Mutations in an antibody Fv modelled against the carrier domain of atnA

The target is the carrier domain of the nonribosomal peptide synthetase atnA from Emericella nidulans.

Target sequence: EPVTETEKAVASLWSQVLKIPYESFGLNDNFFRLGGDSISAMKLSAAARSTGMSLTVAKIFGHPTLEAMSQIAVELS

Starting Fv, with heavy (H:) and light (L:) chains each numbered sequentially: VH: DVQLQESGPGLVKPSQSLSLTCTVTGYSITSFGLFNWIRQFPGNKLEWMGYIGFKGATSYNPSLKSRISITRDTSKNQFFLQLNSVTTEDTATYYCAILYLPYSYWGQGTLVTVSA VL: DIVLTQSPTIMSVSPGEKVTLTCSASSSVNTYYLYWYQQKPGSSPKVWIYSTSDLASGVPARFSGSGSGTSYSLTISSMEAEDAASYFCLQGDQKPFTFGGGTKLELK

The two are predicted to dock like this:
Amino acid sequence: EPVTETEKAVASLWSQVLKIPYESFGLNDNFFRLGGDSISAMKLSAAARSTGMSLTVAKIFGHPTLEAMSQIAVELS
Amino acid sequence: DVQLQESGPGLVKPSQSLSLTCTVTGYSITSFGLFNWIRQFPGNKLEWMGYIGFKGATSYNPSLKSRISITRDTSKNQFFLQLNSVTTEDTATYYCAILYLPYSYWGQGTLVTVSA
Amino acid sequence: DIVLTQSPTIMSVSPGEKVTLTCSASSSVNTYYLYWYQQKPGSSPKVWIYSTSDLASGVPARFSGSGSGTSYSLTISSMEAEDAASYFCLQGDQKPFTFGGGTKLELK
């Protein structure tokens, strides 16, 4: 279950982009195993930017679990 | 419920500074989001002025960069606009807004008239 | 700056008619950062369509968006009275973020 503010924010973006319920996945789930692909990764990157978060496509592929992805998300400067 | 409310003087004289406050309830300004100032001129043209991010980083429209400052007070959950050296061309309705897709949260707007 | 041009400035349509609003950009815009806003008189703008074609929460299914590069559109399959409003496109691709001049959609 998401706990930190960053984890909750990233989880909300996953739910929005993958079109799955926020409550249906947790910290150990993998974006790509939940139906993510390169197109949805680009959508996730764009959605993160619109919320003030920098989350590049390369980082999404390199850190595909909710927990790992949340740890590498940073403020958009 | 997320609510934003702009406040500040409705009338400012040329060459003075315009100062507005956005008071946010129901959402922390240290939570993820972009905390924007946007203005709408007579004739309805909209202009993005700038934002302050959730950790305090700012980004400004280059057309305003020498005159604009966006700051915040996280203890009051407020963020602020200062626009220096105003002219009558700065007369507009000023909105504060949080962009968080698929939602957007905007204040009701406040008219600021710049007149001698 | 990317200039977004919306025409016509005012459009009057009868209930049930198909409506197409256009937004033309001076240079290419990444489709993920092209947005449409609806604004009714006396109210602030609300996001209506994001990422070119995704409907914001609560937007009726009769609305759709499409486009790429420099050419984008918002379509209403059948005009309803509640759709009368001003519609603005926004690009959030390159700073400064810029809005189109808007199209006022009126019920005839």
């Amino acid at each position: 279950e998401p706990v930190t503010e960053t984890e909750k924010a990233v989880a909300s973006l996953w739910s929005q982009v993958l079109k799955i319920p926020y409550e249906s996945f947790g910290l150990n789930d993998n974006f790509f195993r939940l139906g993510g692909d390169s197109i949805s990764a680009m959508k996730l990157s764009a959605a993160a930017r619109s919320t003030g978060m920098s989350l590049t496509v390369a980082k999404i592929f390199g850190h595909p679990t909710l927990e790992a992805m949340s740890q590498i998300a940073v403020e958009l400067s | 419920d997320v609510q934003l409310q702009e406040s500040g003087p409705g009338l400012v004289k040329p060459s003075q500074s315009l100062s507005l406050t956005c008071t946010v309830t129901g959402y922390s300004i240290t939570s993820f989001g972009l905390f924007n100032w946007i203005r709408q001129f007579p004739g309805n043209k909209l202009e993005w002025m700038g934002y302050i991010g959730f950790k305090g980083a700012t980004s400004y429209n280059p057309s305003l960069k020498s005159r604009i400052s966006i700051t915040r007070d996280t203890s009051k959950n407020q963020f602020f606009l200062q626009l220096n050296s105003v002219t009558t061309e700065d007369t507009a309705t000023y909105y504060c807004a949080i962009l968080y897709l698929p939602y957007s949260y905007w204040g009701q707007g406040t008219l600021v008239t710049v007149s001698a | 700056d990317i200039v977004l041009t919306q025409s016509p400035t005012i459009m009057s349509v009868s209930p049930g008619e198909k409506v197409t609003l256009t937004c033309s950009a001076s240079s290419s815009v990444n489709t993920y950062y092209l947005y449409w806003y609806q604004q009714k008189p006396g109210s602030s703008p609300k996001v209506w369509i994001y990422s070119t074609s995704d409907l914001a929460s609560g937007v009726p299914a009769r609305f759709s968006g499409s486009g790429s590069g420099t050419s984008y559109s918002l379509t209403i399959s059948s005009m309803e009275a509640e759709d009368a409003a001003s519609y603005f496109c926004l690009q959030g691709d390159q700073k400064p973020f810029t809005f189109g001049g808007g199209t006022k959609l009126e019920l005839k």

All structures and binding effects described here are computed, and none has been measured.

(1) When H:F54S is applied, contact with the target is expected to weaken. In the starting design H:F54, in CDR-H2, rests against G52 and E75 in the target's loops and forms a backbone hydrogen bond to E75 (residues without a prefix belong to the target). With serine in its place, the Fv cannot be positioned reliably on the target, so there are no new contacts to compare. Serine lacks the broad nonpolar face of phenylalanine, and one possible reading is that the interface, as it stands, depends on that packing. The starting design remains the running best.

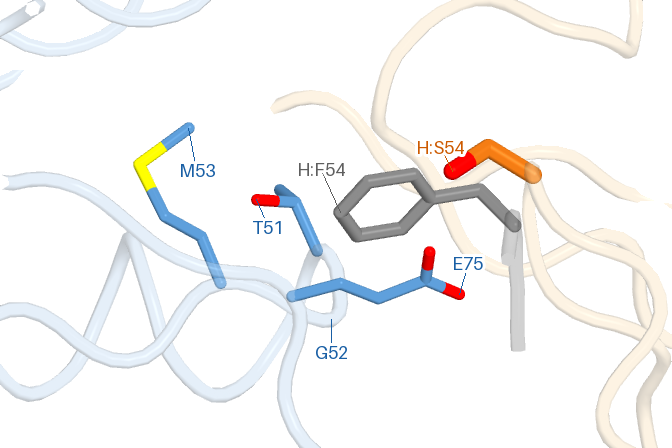
H:F54S near target residues T51, G52, M53 and E75, with the old side chain in gray, the new one in orange and the target's residues in blue. Here and below, any dashes link polar atoms that lie close in one sampled model; the text follows the consensus of the predictions, so the two can differ.

(2) What H:L101N is predicted to do to binding is weaken it. H:L101, in CDR-H3, lies against S50 while its backbone hydrogen-bonds to Q16, so it links separate helical stretches of the target. The asparagine candidate has no dependable bound structure. Asparagine is close to leucine in size, but its amide is costly to remove from water unless it finds hydrogen-bonding partners, which suggests that this site prefers a side chain with more nonpolar surface. Leucine is kept.

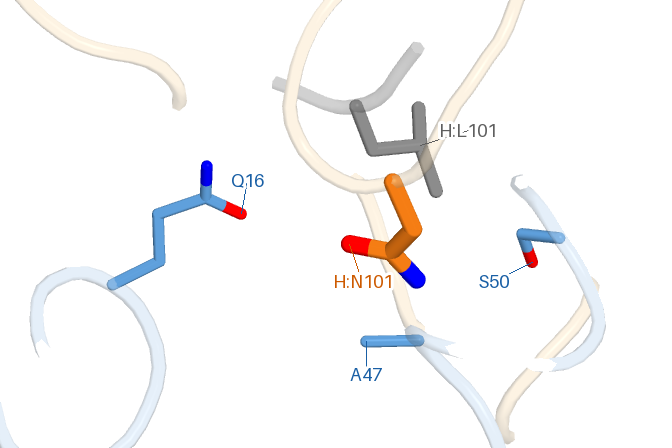
H:L101N with target residues Q16, A47 and S50.

(3) In our computational screen, L:Y32I is predicted to weaken binding. The tyrosine, in CDR-L1, lies on a target helix across M42, K43 and A46. A flat ring is well suited to covering a methionine, an alanine and the aliphatic stem of a lysine together. With isoleucine, the placement of the Fv becomes uncertain. Since isoleucine is hydrophobic but shorter and branched near the backbone, hydrophobicity alone appears insufficient here, and the mutation is discarded.

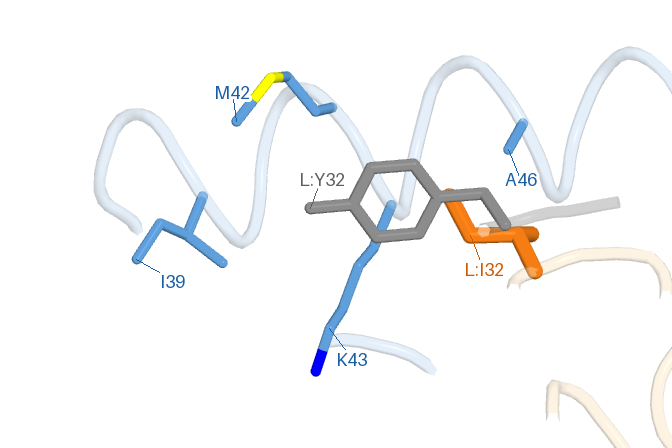
L:Y32I beside target residues I39, M42, K43 and A46.

(4) H:L101Y, applied to this binder, yields a much tighter predicted binder of the target. Where leucine touches S50 and makes a backbone hydrogen bond to Q16, tyrosine packs against both A47 and S50, and its backbone bonds to T51 instead. The larger ring probably covers more of the helix face, where the small side chains of alanine and serine allow a close approach. The change of backbone partner also suggests that the loop sits differently on the target. Together with the asparagine result, this points to a preference for a large aromatic residue, and the candidate becomes the running best.

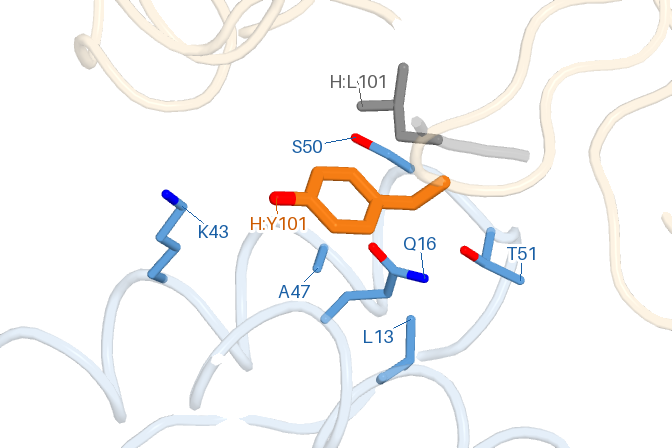
H:L101Y among target residues L13, Q16, K43, A47, S50 and T51.

(5) Where H:L34I is made, this binder's predicted affinity slips. H:L34, in CDR-H1, sits against G52, just past the end of a target helix, and isoleucine keeps that contact. The contacts therefore do not explain the loss. Packing against glycine means packing against backbone, and moving the branch point of the side chain may spoil that close fit, but this is conjecture. The running best retains leucine.

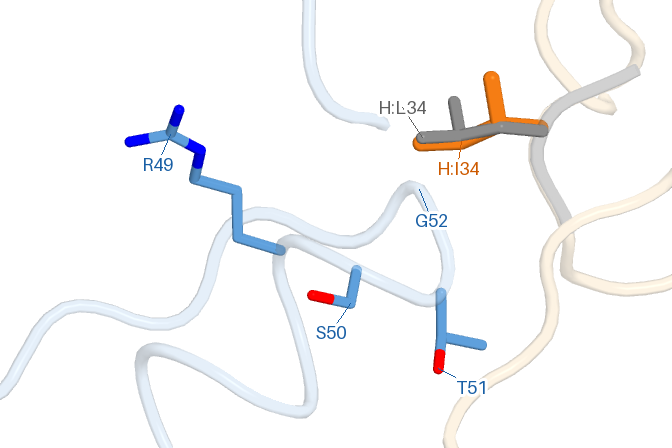
H:L34I with target residues R49, S50, T51 and G52.

(6) The computed result for H:Y100P is far weaker binding to the target. In the running best, H:Y100 in CDR-H3 leans on T51, and with proline no credible complex emerges. Proline removes the aromatic ring, takes away a backbone NH and restricts the conformation of the chain. It also directly precedes H:Y101, whose backbone bonds to T51, so the damage may extend from a lost side-chain contact to the shape of the whole loop. The mutation is not carried forward.

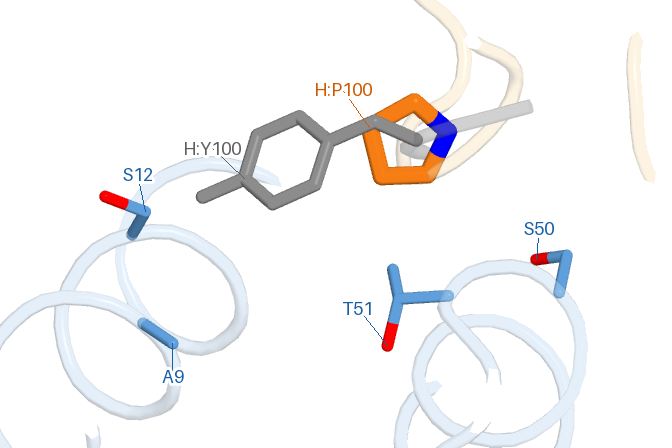
H:Y100P with target residues A9, S12, S50 and T51.

(7) When L:Y32D is applied, contact with the target should weaken, according to the prediction. Aspartate still touches M42 and A46 but loses the tyrosine's packing on K43, and it forms no salt bridge with that lysine despite the opposite charge. New contacts appear elsewhere: H:F32 meets T51, the backbone of H:A57 bonds to E75, and L:K95 bonds to the backbone of S77. They do not make up the difference. Isoleucine and aspartate both fall short at this position, so the reach and flat surface of tyrosine seem to be what the helix favors, and tyrosine stays.

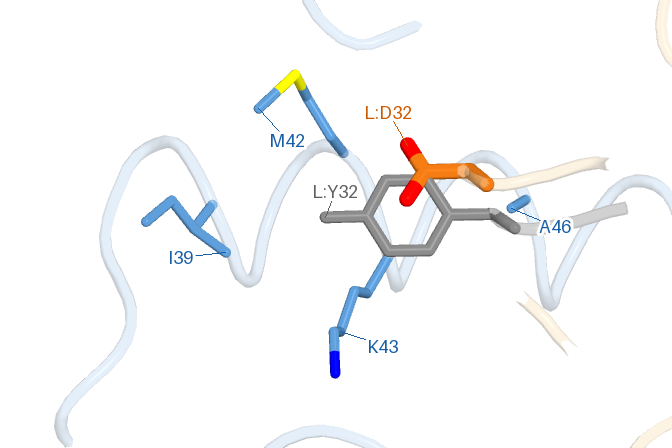
L:Y32D beside target residues I39, M42, K43 and A46.

(8) The predicted effect of H:F32L on binding is to weaken it. H:F32, in CDR-H1, spans E5, T6 and A9 on the target's first helix and M53 in a loop. Leucine keeps A9 and M53 and picks up T51, but no longer reaches E5 or T6. In the neighboring CDR, H:F54 also loses its packing on G52. The smaller side chain apparently cannot cover the start of the helix and the loop at once, and the running best is unchanged.

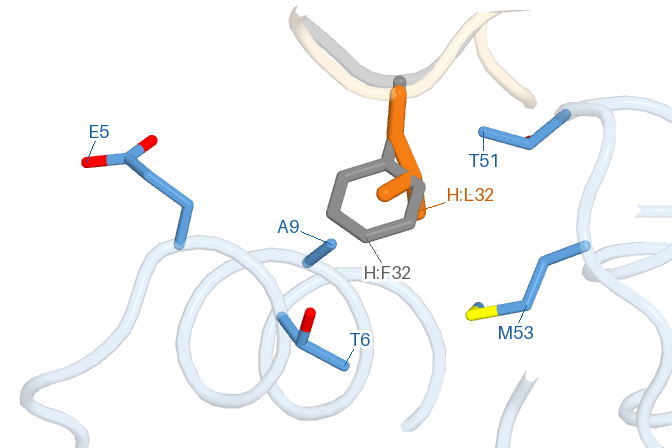
H:F32L among target residues E5, T6, A9, T51 and M53.

(9) Our computational screen predicts that L:G92S strengthens binding. Position L:92, in CDR-L3, makes a backbone hydrogen bond to R49 whether it holds glycine or serine, so no new contact accounts for the gain. Serine has less conformational freedom than glycine and may help hold the backbone in the shape that meets the arginine, although the contacts cannot confirm this. The candidate, carrying H:L101Y and L:G92S, becomes the running best.

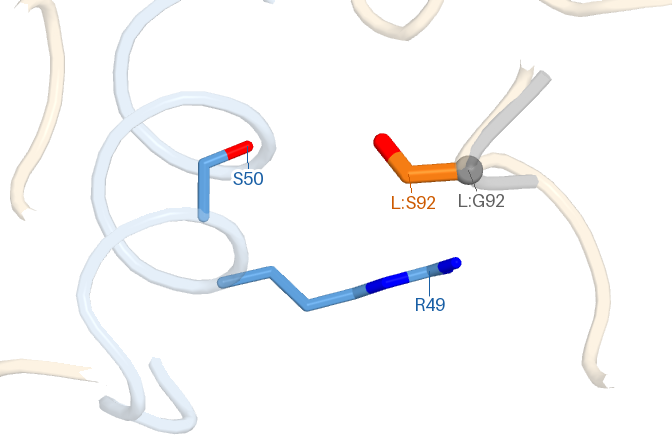
L:G92S near target residues R49 and S50.

(10) H:F54S, applied to the present running best, yields a tighter predicted binder of the target. The phenylalanine's packing on G52 and E75 and its backbone bond to E75 give way to a hydrogen bond from the serine to E75, a natural partner for a small hydroxyl side chain. Elsewhere, H:F32 exchanges its contact with E5 for one with E75, and L:Y33 gains a hydrogen bond to R49.

This is the mutation that is unfavorable in the first candidate, and the two backgrounds differ only by H:L101Y and L:G92S. A plausible inference is that an Fv anchored more firmly elsewhere can spare the ring and settle into a better arrangement, though the comparison does not show which of those mutations permits it. H:F54S is now carried forward.

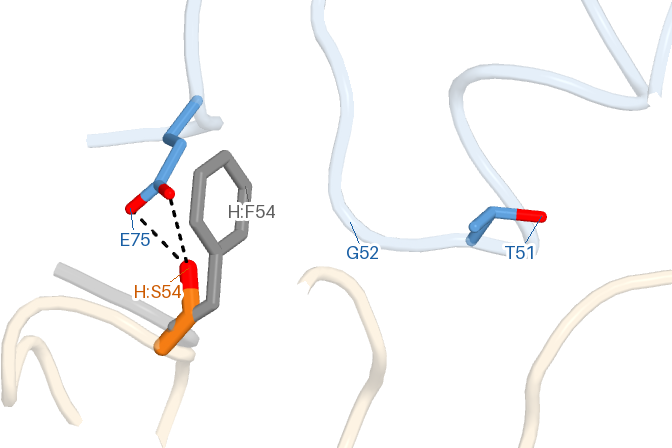
H:F54S with target residues T51, G52 and E75.

(11) Where H:Y103K is made, this binder's predicted affinity falls sharply. H:Y103, in CDR-H3, hydrogen-bonds to Q16 in the running best, whereas the lysine candidate cannot be placed on the target with any certainty. Lysine can also donate hydrogen bonds, but it replaces a rigid ring with a flexible, charged chain facing a neutral glutamine. The size of the loss suggests that the ring may support the loop as well as position the hydroxyl. Tyrosine is retained.

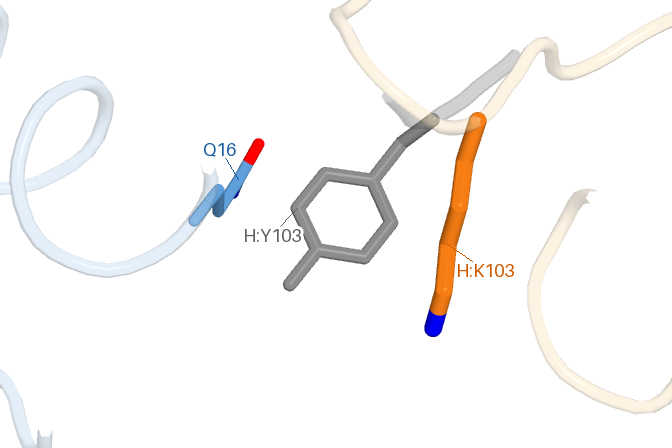
H:Y103K beside target residue Q16.

(12) The computation for H:K55Y gives much weaker binding to the target. H:K55, in CDR-H2, lies along E75 and bonds to it through the backbone, and with tyrosine the predicted complex is unreliable. A flexible, positively charged side chain is a reasonable neighbor for glutamate, even though no salt bridge is seen. Tyrosine removes that charge and adds rigid bulk beside the target's C-terminal segment, and either change could be responsible. The running best keeps lysine.

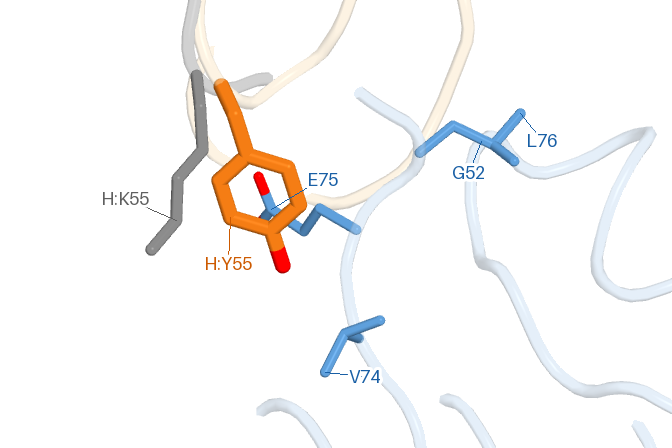
H:K55Y, with the variant laid onto the earlier design's pose, near target residues G52, V74, E75 and L76.

(13) When H:F32Y is applied, the predicted strength of contact with the target stays about the same. Tyrosine preserves the phenylalanine's packing on T6, A9, M53 and E75, and adds a contact with E5 and a hydrogen bond to T6. These additions bring no clear benefit, perhaps because the new bond only replaces bonds that the partners would otherwise make with water. Read alongside the leucine result, this suggests that the aromatic ring matters and the hydroxyl is optional. Phenylalanine remains in the running best.

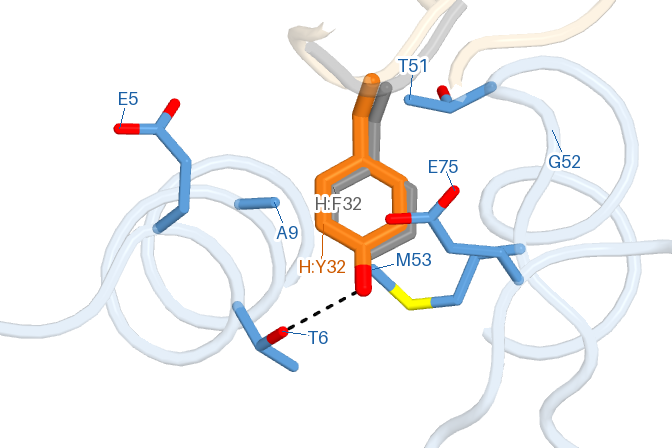
H:F32Y among target residues E5, T6, A9, T51, G52, M53 and E75.

(14) What H:L99A is predicted to do to binding is strengthen it. This CDR-H3 position only grazes S50 and T51, as either leucine or alanine. The visible difference lies further along the loop, where H:Y101 now packs against Q16. The effect is therefore likely to be indirect, with the smaller side chain giving the loop room to seat that tyrosine more fully. The candidate becomes the running best.

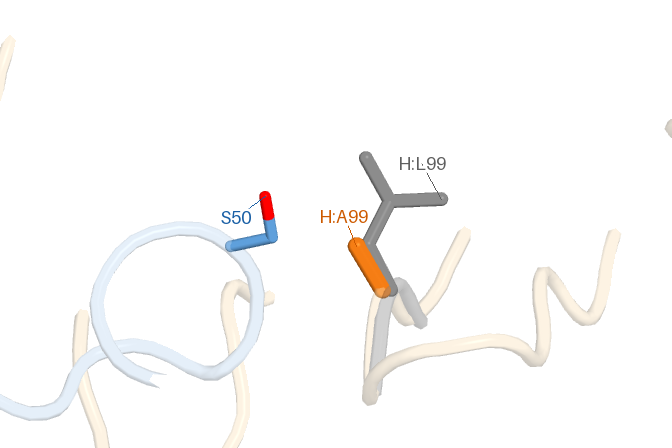
H:L99A near target residue S50.

(15) In our computational screen, L:Q94D is predicted to leave binding essentially unchanged. The glutamine, in CDR-L3, is in only marginal contact with R49, and the same is true of aspartate. An acidic residue might be expected to pair with the arginine, but no salt bridge forms, presumably because the side chain is too distant or points elsewhere. The mutation is not adopted.

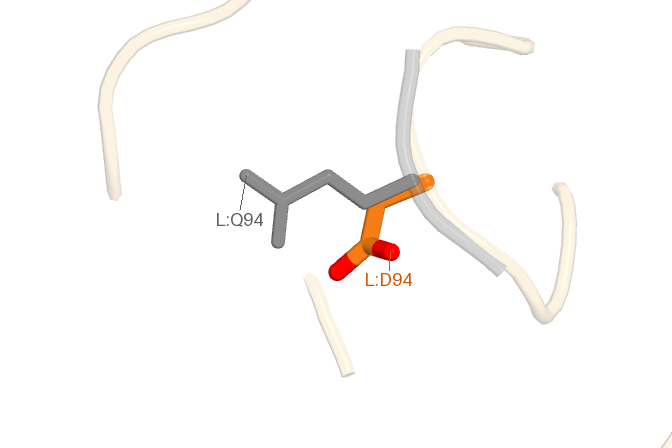
L:Q94D, with no target residue close enough to be drawn.

The best design overall is candidate 14, which carries H:F54S, H:L99A, H:L101Y and L:G92S. It is predicted to bind far more strongly than the starting Fv, and its interface is modelled with confidence.

Final sequence: VH: DVQLQESGPGLVKPSQSLSLTCTVTGYSITSFGLFNWIRQFPGNKLEWMGYIGSKGATSYNPSLKSRISITRDTSKNQFFLQLNSVTTEDTATYYCAIAYYPYSYWGQGTLVTVSA VL: DIVLTQSPTIMSVSPGEKVTLTCSASSSVNTYYLYWYQQKPGSSPKVWIYSTSDLASGVPARFSGSGSGTSYSLTISSMEAEDAASYFCLQSDQKPFTFGGGTKLELK

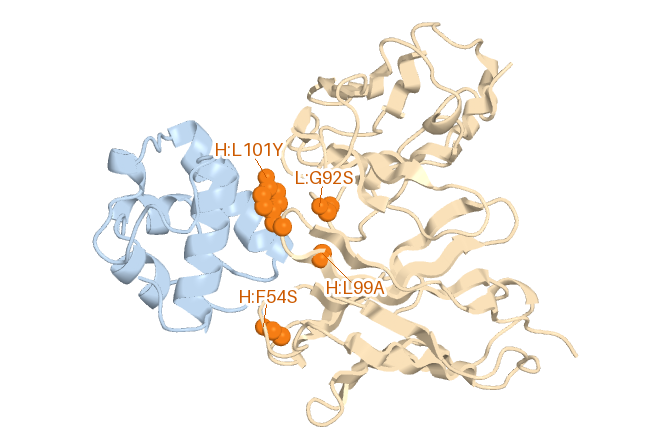
The whole final complex, with the target in pale blue, the binder in pale orange and the side chains that differ from the start as orange spheres.

The predictions favor a binder that covers the target's helices with aromatic rings. Tyrosine at H:101 gives the largest gain, and in the final design it lies against L13, Q16, A47 and S50 with its backbone bonded to T51. Tyrosine is also preferred at L:32, over M42, K43 and A46, and at H:100 and H:103 in CDR-H3. Either phenylalanine or tyrosine suits H:32, against T6, A9, M53 and E75, while leucine is preferred to isoleucine at H:34, against G52.

Small residues are favored in supporting positions: alanine at H:99, and serine at L:92, whose backbone joins that of L:D93 in bonding to R49. At E75 the predictions favor lysine at H:55 and serine at H:54, the latter only in a binder already improved elsewhere. The final model also includes a backbone bond from H:G33 to T51, hydrogen bonds from L:Y33 to R49 and from L:Y35 to S50, and a salt bridge from L:D54 to K43, although none of these binder positions is tested by mutation.

The changes to avoid, on these predictions, are replacing the rings at H:32, H:103 or L:32 with aliphatic or charged side chains, and placing asparagine at H:101, proline at H:100 or tyrosine at H:55. An acidic residue placed near K43 or R49 brings no predicted gain merely by being close, as aspartate at L:32 and L:94 shows.